Designing a minibinder against a PIN-family toxin from a Betaproteobacteria bacterium

The starting design is an 89-residue minibinder that lays two helices, joined by a long proline- and aspartate-rich loop, against a putative toxin of a toxin-antitoxin system. Every structure and binding effect described here is a computer prediction, not a measurement.

Target sequence: MRVVVDTNVMVSSFFGGPPRAVIDCWRRGEFTLCVSRPLVDEYVEVLQRLGVRKDLVRELLELWAAGYHVVFADATRPLRVVPADSDDNMLFECAVALKAKTIVTGDRAVRRVQRYMDIDVVTPTEFLKIHAK

Starting binder sequence: QRRRLFARLFKSPENYLRFLLFLYPIVKRIFANDDDPPPPPPPDDDDDDDDDEERRRRRKKRNKQLIQYFKNAIEEYAKFVERKRRRRQ

A model of the two together, with the target as the first chain:
Amino acid sequence: MRVVVDTNVMVSSFFGGPPRAVIDCWRRGEFTLCVSRPLVDEYVEVLQRLGVRKDLVRELLELWAAGYHVVFADATRPLRVVPADSDDNMLFECAVALKAKTIVTGDRAVRRVQRYMDIDVVTPTEFLKIHAK
Amino acid sequence: QRRRLFARLFKSPENYLRFLLFLYPIVKRIFANDDDPPPPPPPDDDDDDDDDEERRRRRKKRNKQLIQYFKNAIEEYAKFVERKRRRRQ
Repeated sequence: MRVVVDTNVMVSSFFGGPPRAVIDCWRRGEFTLCVSRPLVDEYVEVLQRLGVRKDLVRELLELWAAGYHVVFADATRPLRVVPADSDDNMLFECAVALKAKTIVTGDRAVRRVQRYMDIDVVTPTEFLKIHAK
Repeated sequence: QRRRLFARLFKSPENYLRFLLFLYPIVKRIFANDDDPPPPPPPDDDDDDDDDEERRRRRKKRNKQLIQYFKNAIEEYAKFVERKRRRRQ
């Protein structure tokens, strides 16, 4: 299963709660993380801005360097799914490019979409309910 | 070992190469000149300078290993991609 994780969820995962539980699913190999150039740039920029420990950022980059359950969209097509914020459209652009089934986000504007094509938009808590054993 | 790594990780070795080439400058920017002091240890009753220096050495070694892994992986995947491309011609 291919999943796009919004930057706020990825970053919040370093501080606990449902975002961490989502990323723990990925670390256990339970889904494939989908990333694109702008999404990775945003992850790194925000992780650095918030001062997330460099050893934690290194571990993430080590997993990506190993190709650990990650796929990359080198190019995406522009979309206008979220009119209020063009940066949120990158989540859908990544998901379409990589045929992801799910976008995980807590952002209200992105969540209002609920579903775009065959892509479900869920919160971390909703993701865990759907994929909890 | 290297052949199994490439075959197991990506169905599209060209796309993986692009991912590595995209990540490499980011990794270098973050880790090549790790001049930032480490976070202070928890306040405790004792300062142990030998332990701090050893932690710093391990961190520098891990950072160097990461940068070298990217460099090696890019070089090997580029050779694999070029060999595959020649066969298709």

The binder's first helix runs along a largely hydrophobic surface, with F19 against target V35, W64, V70 and F72, and F31 against target K54, V57, R58 and L61. Binder R18 forms a salt bridge with target D74, and the loop's D34 and D36 pair with target K54. The second helix rests on target R58, E62 and A65.

Mutations are always in the binder. Each mutant is made from, and compared with, the best design so far, called the template.

1. L23I with R62K underperforms in silico. In the template, L23 rests on target W64 and R62 lies beside the like-charged target R58. The mutant has no reliable pose to inspect, but β-branched isoleucine may fit W64 less well, and lysine leaves the charge repulsion in place.

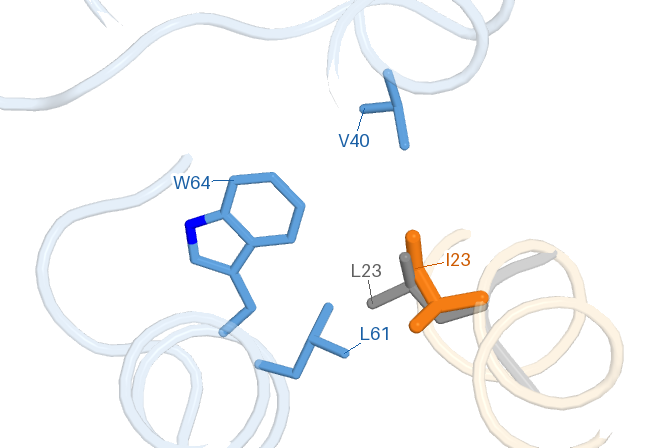
L23I near target V40, L61 and W64, with the old side chain gray, the new one orange and target residues blue. Each close-up shows one of several predicted models, with close polar atoms joined by dashes; only those that persist from model to model count as bonds in the text.

2. L9N with D36S is predicted to improve binding and becomes the template. Position 9 has no stable contact either way. S36 only grazes target K54, giving up the salt bridge of D36, and binder R29 loses its hydrogen bond to target Q48. These contacts do not explain the gain.

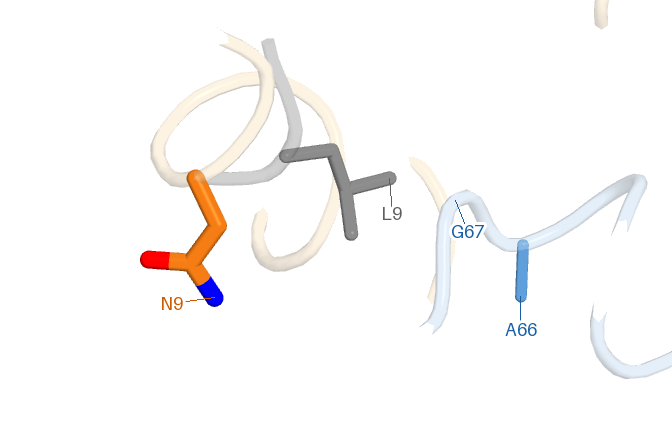
L9N near target A66 and G67.

3. Y16E with L20P underperforms badly in silico, yielding no dependable pose. Both original residues lie against target A65, and Y16 also hydrogen-bonds to its backbone. Glutamate brings charge to a nonpolar spot, while proline, lacking an amide hydrogen, probably disrupts the first helix.

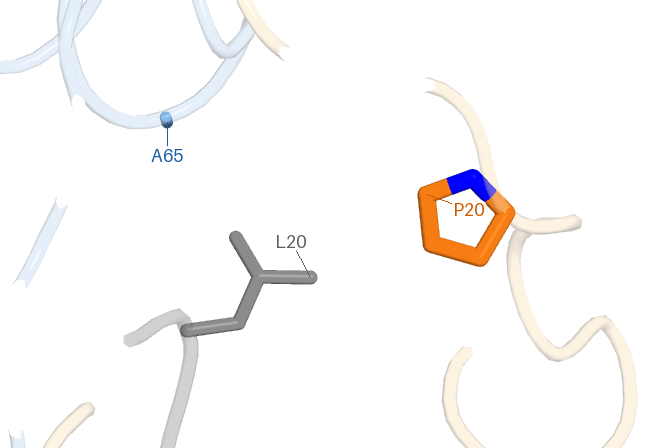
L20P, laid onto the earlier design's pose, beside target A65.

4. F6R, F19H and I30V together are predicted to impair binding severely. The model cannot place this mutant with confidence. Previously, F6 touched target A66, I30 met target Q48 and K54, and F19 sat among target V35, W64, V70 and F72. A polar histidine in that hydrophobic patch is a plausible culprit, though the other mutations also remove nonpolar surface.

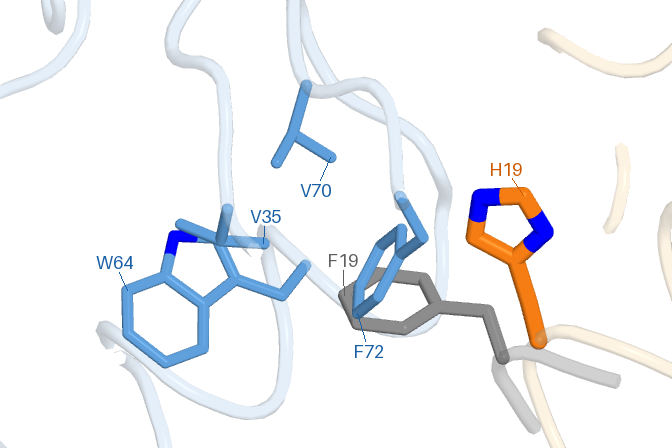
F19H among target V35, W64, V70 and F72.

5. Combining F19V, R29L and N63W gives a mutant that greatly underperforms in silico and has no trustworthy pose. R29 and N63 only brushed target V44 and R58, respectively, so suspicion falls on F19. Valine is hydrophobic but probably too small to fill the ring's place, although neither F19 mutation is tested alone.

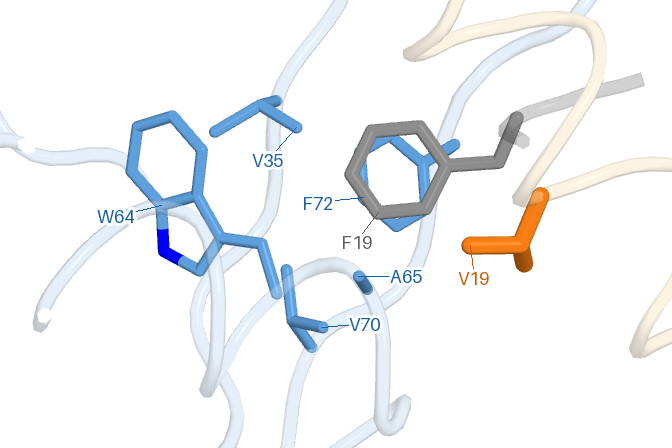
F19V among target V35, W64, A65, V70 and F72.

6. With R18L and R59A, predicted binding is sharply impaired, and the pose becomes uncertain. R59 had no lasting contact, whereas R18 formed a salt bridge with target D74. Leucine cannot pair with that carboxylate, which is the likelier cause.

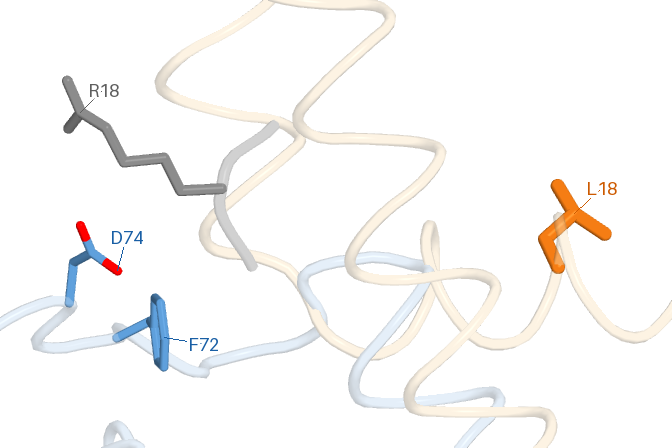
R18L, laid onto the earlier design's pose, near target F72 and D74.

7. P39D with R59Q outperforms the template in silico and replaces it. Neither original residue held a steady contact. D39 now hydrogen-bonds to the backbone of target D55, despite their like charges, and Q59 skims target K54 and R58. Binder I30 lets go of K54. The new bond may help, as may reducing positive charge near these basic residues.

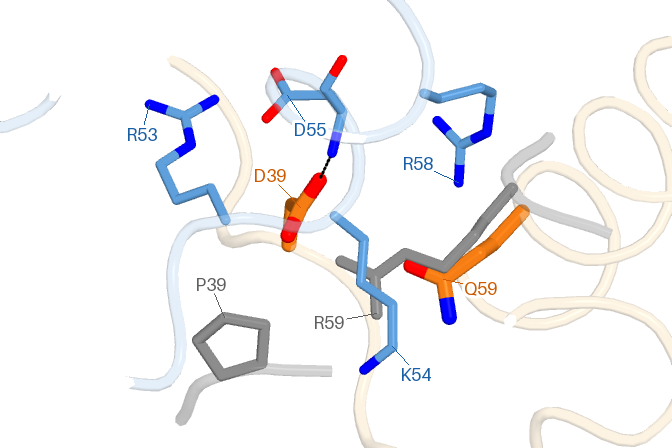
P39D and R59Q near target R53, K54, D55 and R58, with the old binder laid onto the new pose.

8. D39P with Y69F leaves predicted binding essentially unchanged, so the template stays. Restoring proline removes the contacts with target D55, while F69 lies on target A65 as the tyrosine did. Either the D39 hydrogen bond is worth little or the two mutations offset each other.

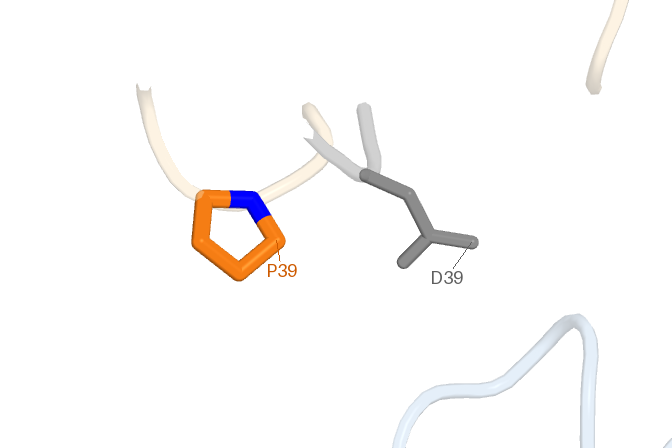
D39P, with the old binder laid onto the new pose and no target residue close enough to draw.

9. R62A with Y69F is predicted to improve binding, and both are carried forward. Alanine still touches target R58 but no longer presses a positive charge against it. F69 extends its contact from target A65 to E62 and A66 as well. Relief of repulsion is a reasonable explanation, though the better-seated ring may share the credit.

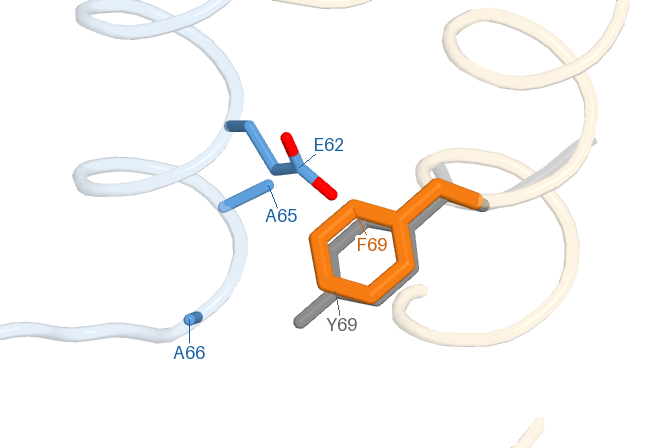
Y69F beside target E62, A65 and A66.

10. The pair Y16W and A73W underperforms in silico. W16 adds contact with target W64 and V70 but loses the tyrosine's hydrogen bond to the backbone of target G67. W73 reaches target A66, while binder F6 and F69 lose touch with it. The bulky rings may be displacing their neighbours.

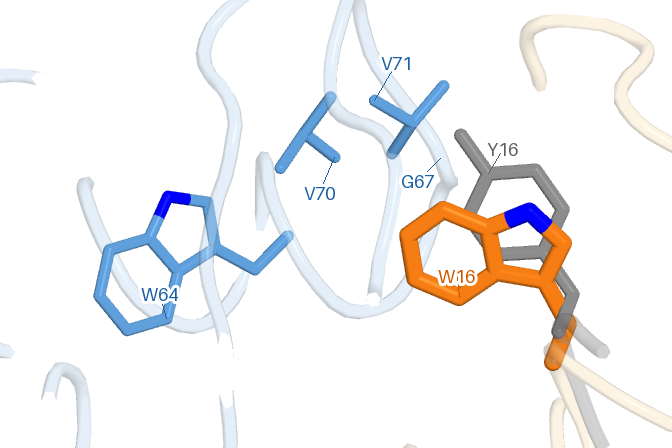
Y16W near target W64, G67, V70 and V71.

11. V27M with P37W is predicted to impair binding greatly. P37 only grazed target K54, whereas W37 lies against target L47, Q48, K54 and V57 and hydrogen-bonds to the backbone of target V52. However, the binder shifts: M27 scarcely reaches target L61, where valine sat snugly, and binder F6 and Y16 leave target A66 and G67. A local gain seems to cost the overall fit.

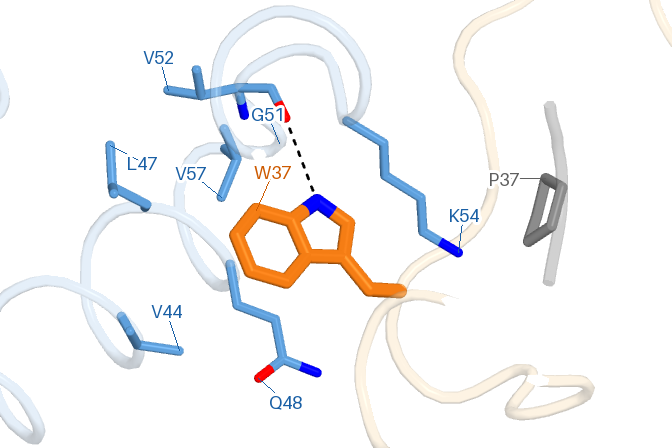
P37W near target L47, Q48, V52, K54 and V57, with the old binder laid onto the new pose.

12. I30Y with Q59W performs about as well as the template in silico and is not kept. Y30 spreads from target Q48 to V44 and V57, W59 settles on target K54, D55 and R58, and binder F10 gains target G67, V70 and F72. Losses between binder Y16 and target G67, and binder D39 and target R53, may cancel these additions.

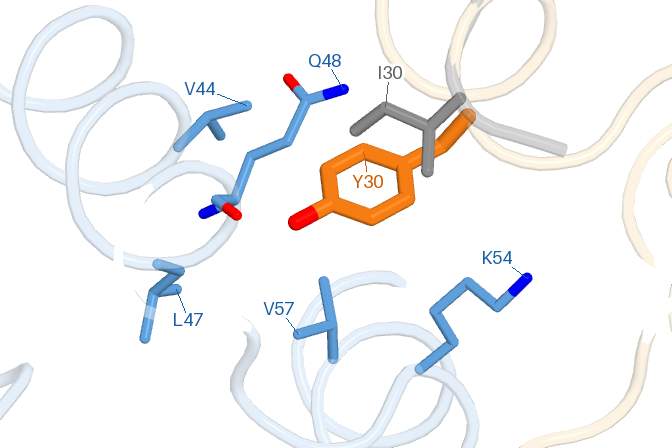
I30Y near target V44, Q48 and V57.

13. F31Q with S36N is predicted to impair binding. F31 covered target V57, R58 and L61, and S36 in this template hydrogen-bonds to target K54. Neither replacement holds a stable contact, and the binder moves, taking I30 off target Q48. Polar glutamine is probably a poor substitute for a ring on this mostly nonpolar surface.

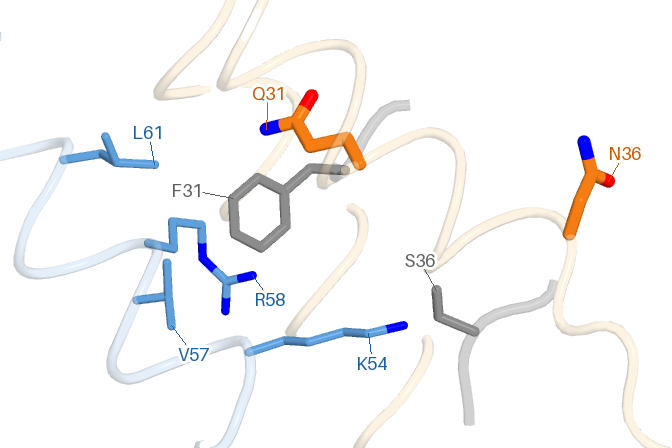
F31Q and S36N near target K54, V57, R58 and L61.

14. In silico, A62Y with N63Y underperforms by a wide margin. Both tyrosines lie against target R58, and Y63 also reaches target K54, but the hydrogen bond from N63 to R58 is gone. Binder Y16 also loses its bond to target G67. Two large rings may crowd the arginine.

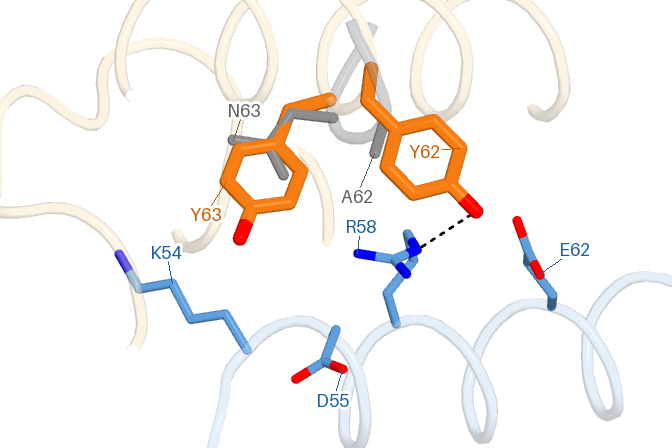
A62Y and N63Y near target K54, D55, R58 and E62.

15. F22H, I30L and A73L together outperform the template in silico, and all are adopted. H22 keeps the phenylalanine's packing on target R37, V40 and F72 and adds hydrogen bonds to target R37 and D41, so a polar ring seems suited to this partly charged site. L30 adds target V44 to its Q48 contact, and L73 rests on target A65, which alanine hardly reached. Binder F10 gains target V70 and V71, while Y16 leaves target G67. No mutation can be credited alone.

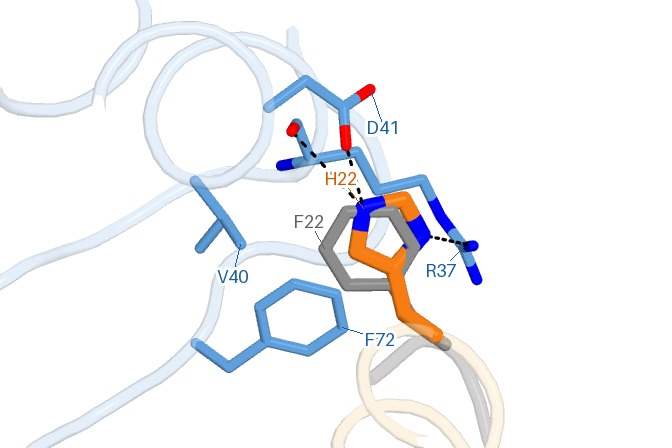
F22H among target R37, V40, D41 and F72.

16. F31L with P40I is predicted to impair binding severely. Leucine only brushes target R58, whereas F31 lay against both V57 and R58. I40 loses the backbone hydrogen bond that P40 made to target R53, and binder S36, P37 and D39 lose contacts with target K54. Hydrophobicity alone may not suffice at position 31, and proline may help shape the loop.

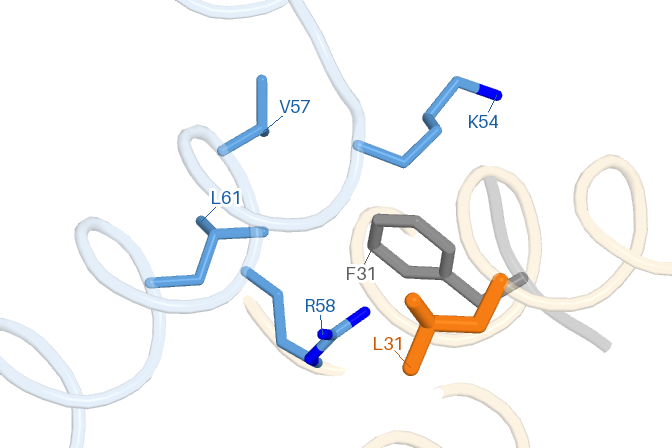
F31L near target K54, V57, R58 and L61.

17. D45E with D49G makes no appreciable difference to predicted binding, and the template stands. Neither loop position has a steady target contact before or after, which probably explains the tolerance.

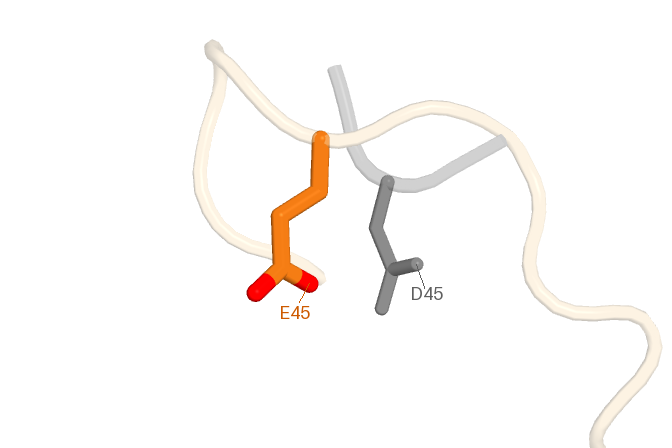
D45E, with no target residue close enough to draw.

18. I26V with F70W underperforms in silico. V26 still touches target V44, but W70 keeps only target A65, losing the phenylalanine's contact with L61. Binder F31 and L66 pick up L61, yet L23 leaves target W64 and H22 loses its backbone bond to target R37. The size changes may unsettle the first helix.

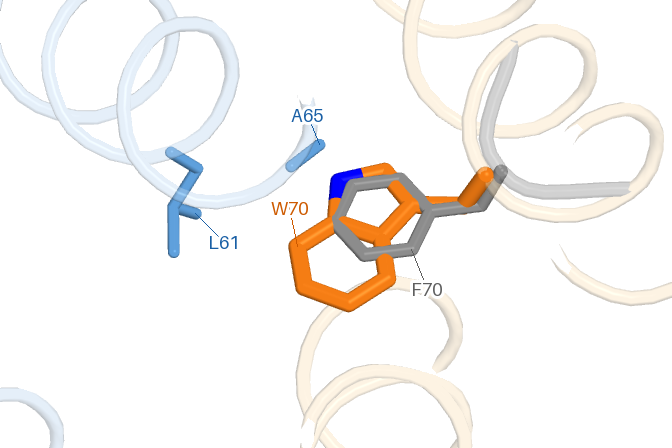
F70W near target L61 and A65.

The best design is mutant 15, which carries L9N, F22H, I30L, D36S, P39D, R59Q, R62A, Y69F and A73L. It far outperforms the starting design in silico, and its interface is modelled with confidence.

Final binder sequence: QRRRLFARNFKSPENYLRFLLHLYPIVKRLFANDDSPPDPPPPDDDDDDDDDEERRRRQKKANKQLIQFFKNLIEEYAKFVERKRRRRQ

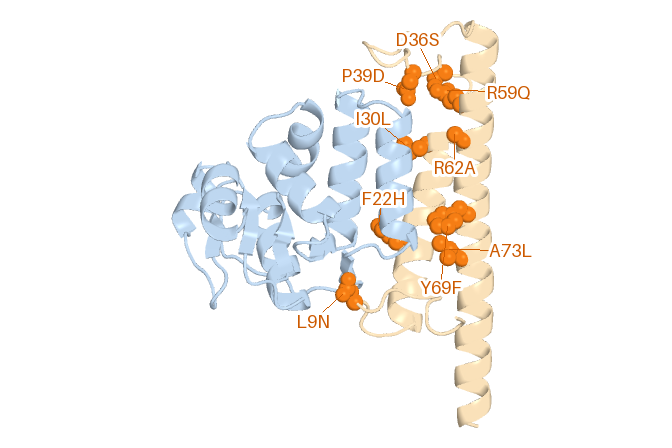
The final complex, with the target pale blue, the binder pale orange and side chains that differ from the start as orange spheres.

Because the mutations come in groups, lessons about single positions remain inferences. On the first helix, the predictions favor phenylalanine at 19 for the patch around target W64 and F72, and at 31 for target V57 and R58. Between them, they favor aliphatic L20, L23, I26, V27 and L30 along target A65, W64, L61 and V44. Polar groups suit sites with partners: R18 for target D74, H22 for target R37 and D41, and N15 and Y16 for the target backbone.

In the loop, the favored design uses D34, S36 and the backbone of P37 and P40 to engage target K54 and R53. On the second helix, it has a small neutral residue at 62 and hydrogen-bonding N63 beside target R58, with F69, F70 and L73 covering target A65. The predictions argue against proline within the first helix, smaller or polar residues at 19 and 31, positive charge against target R58, and bulky aromatics that gain local contact while disturbing the rest of the interface.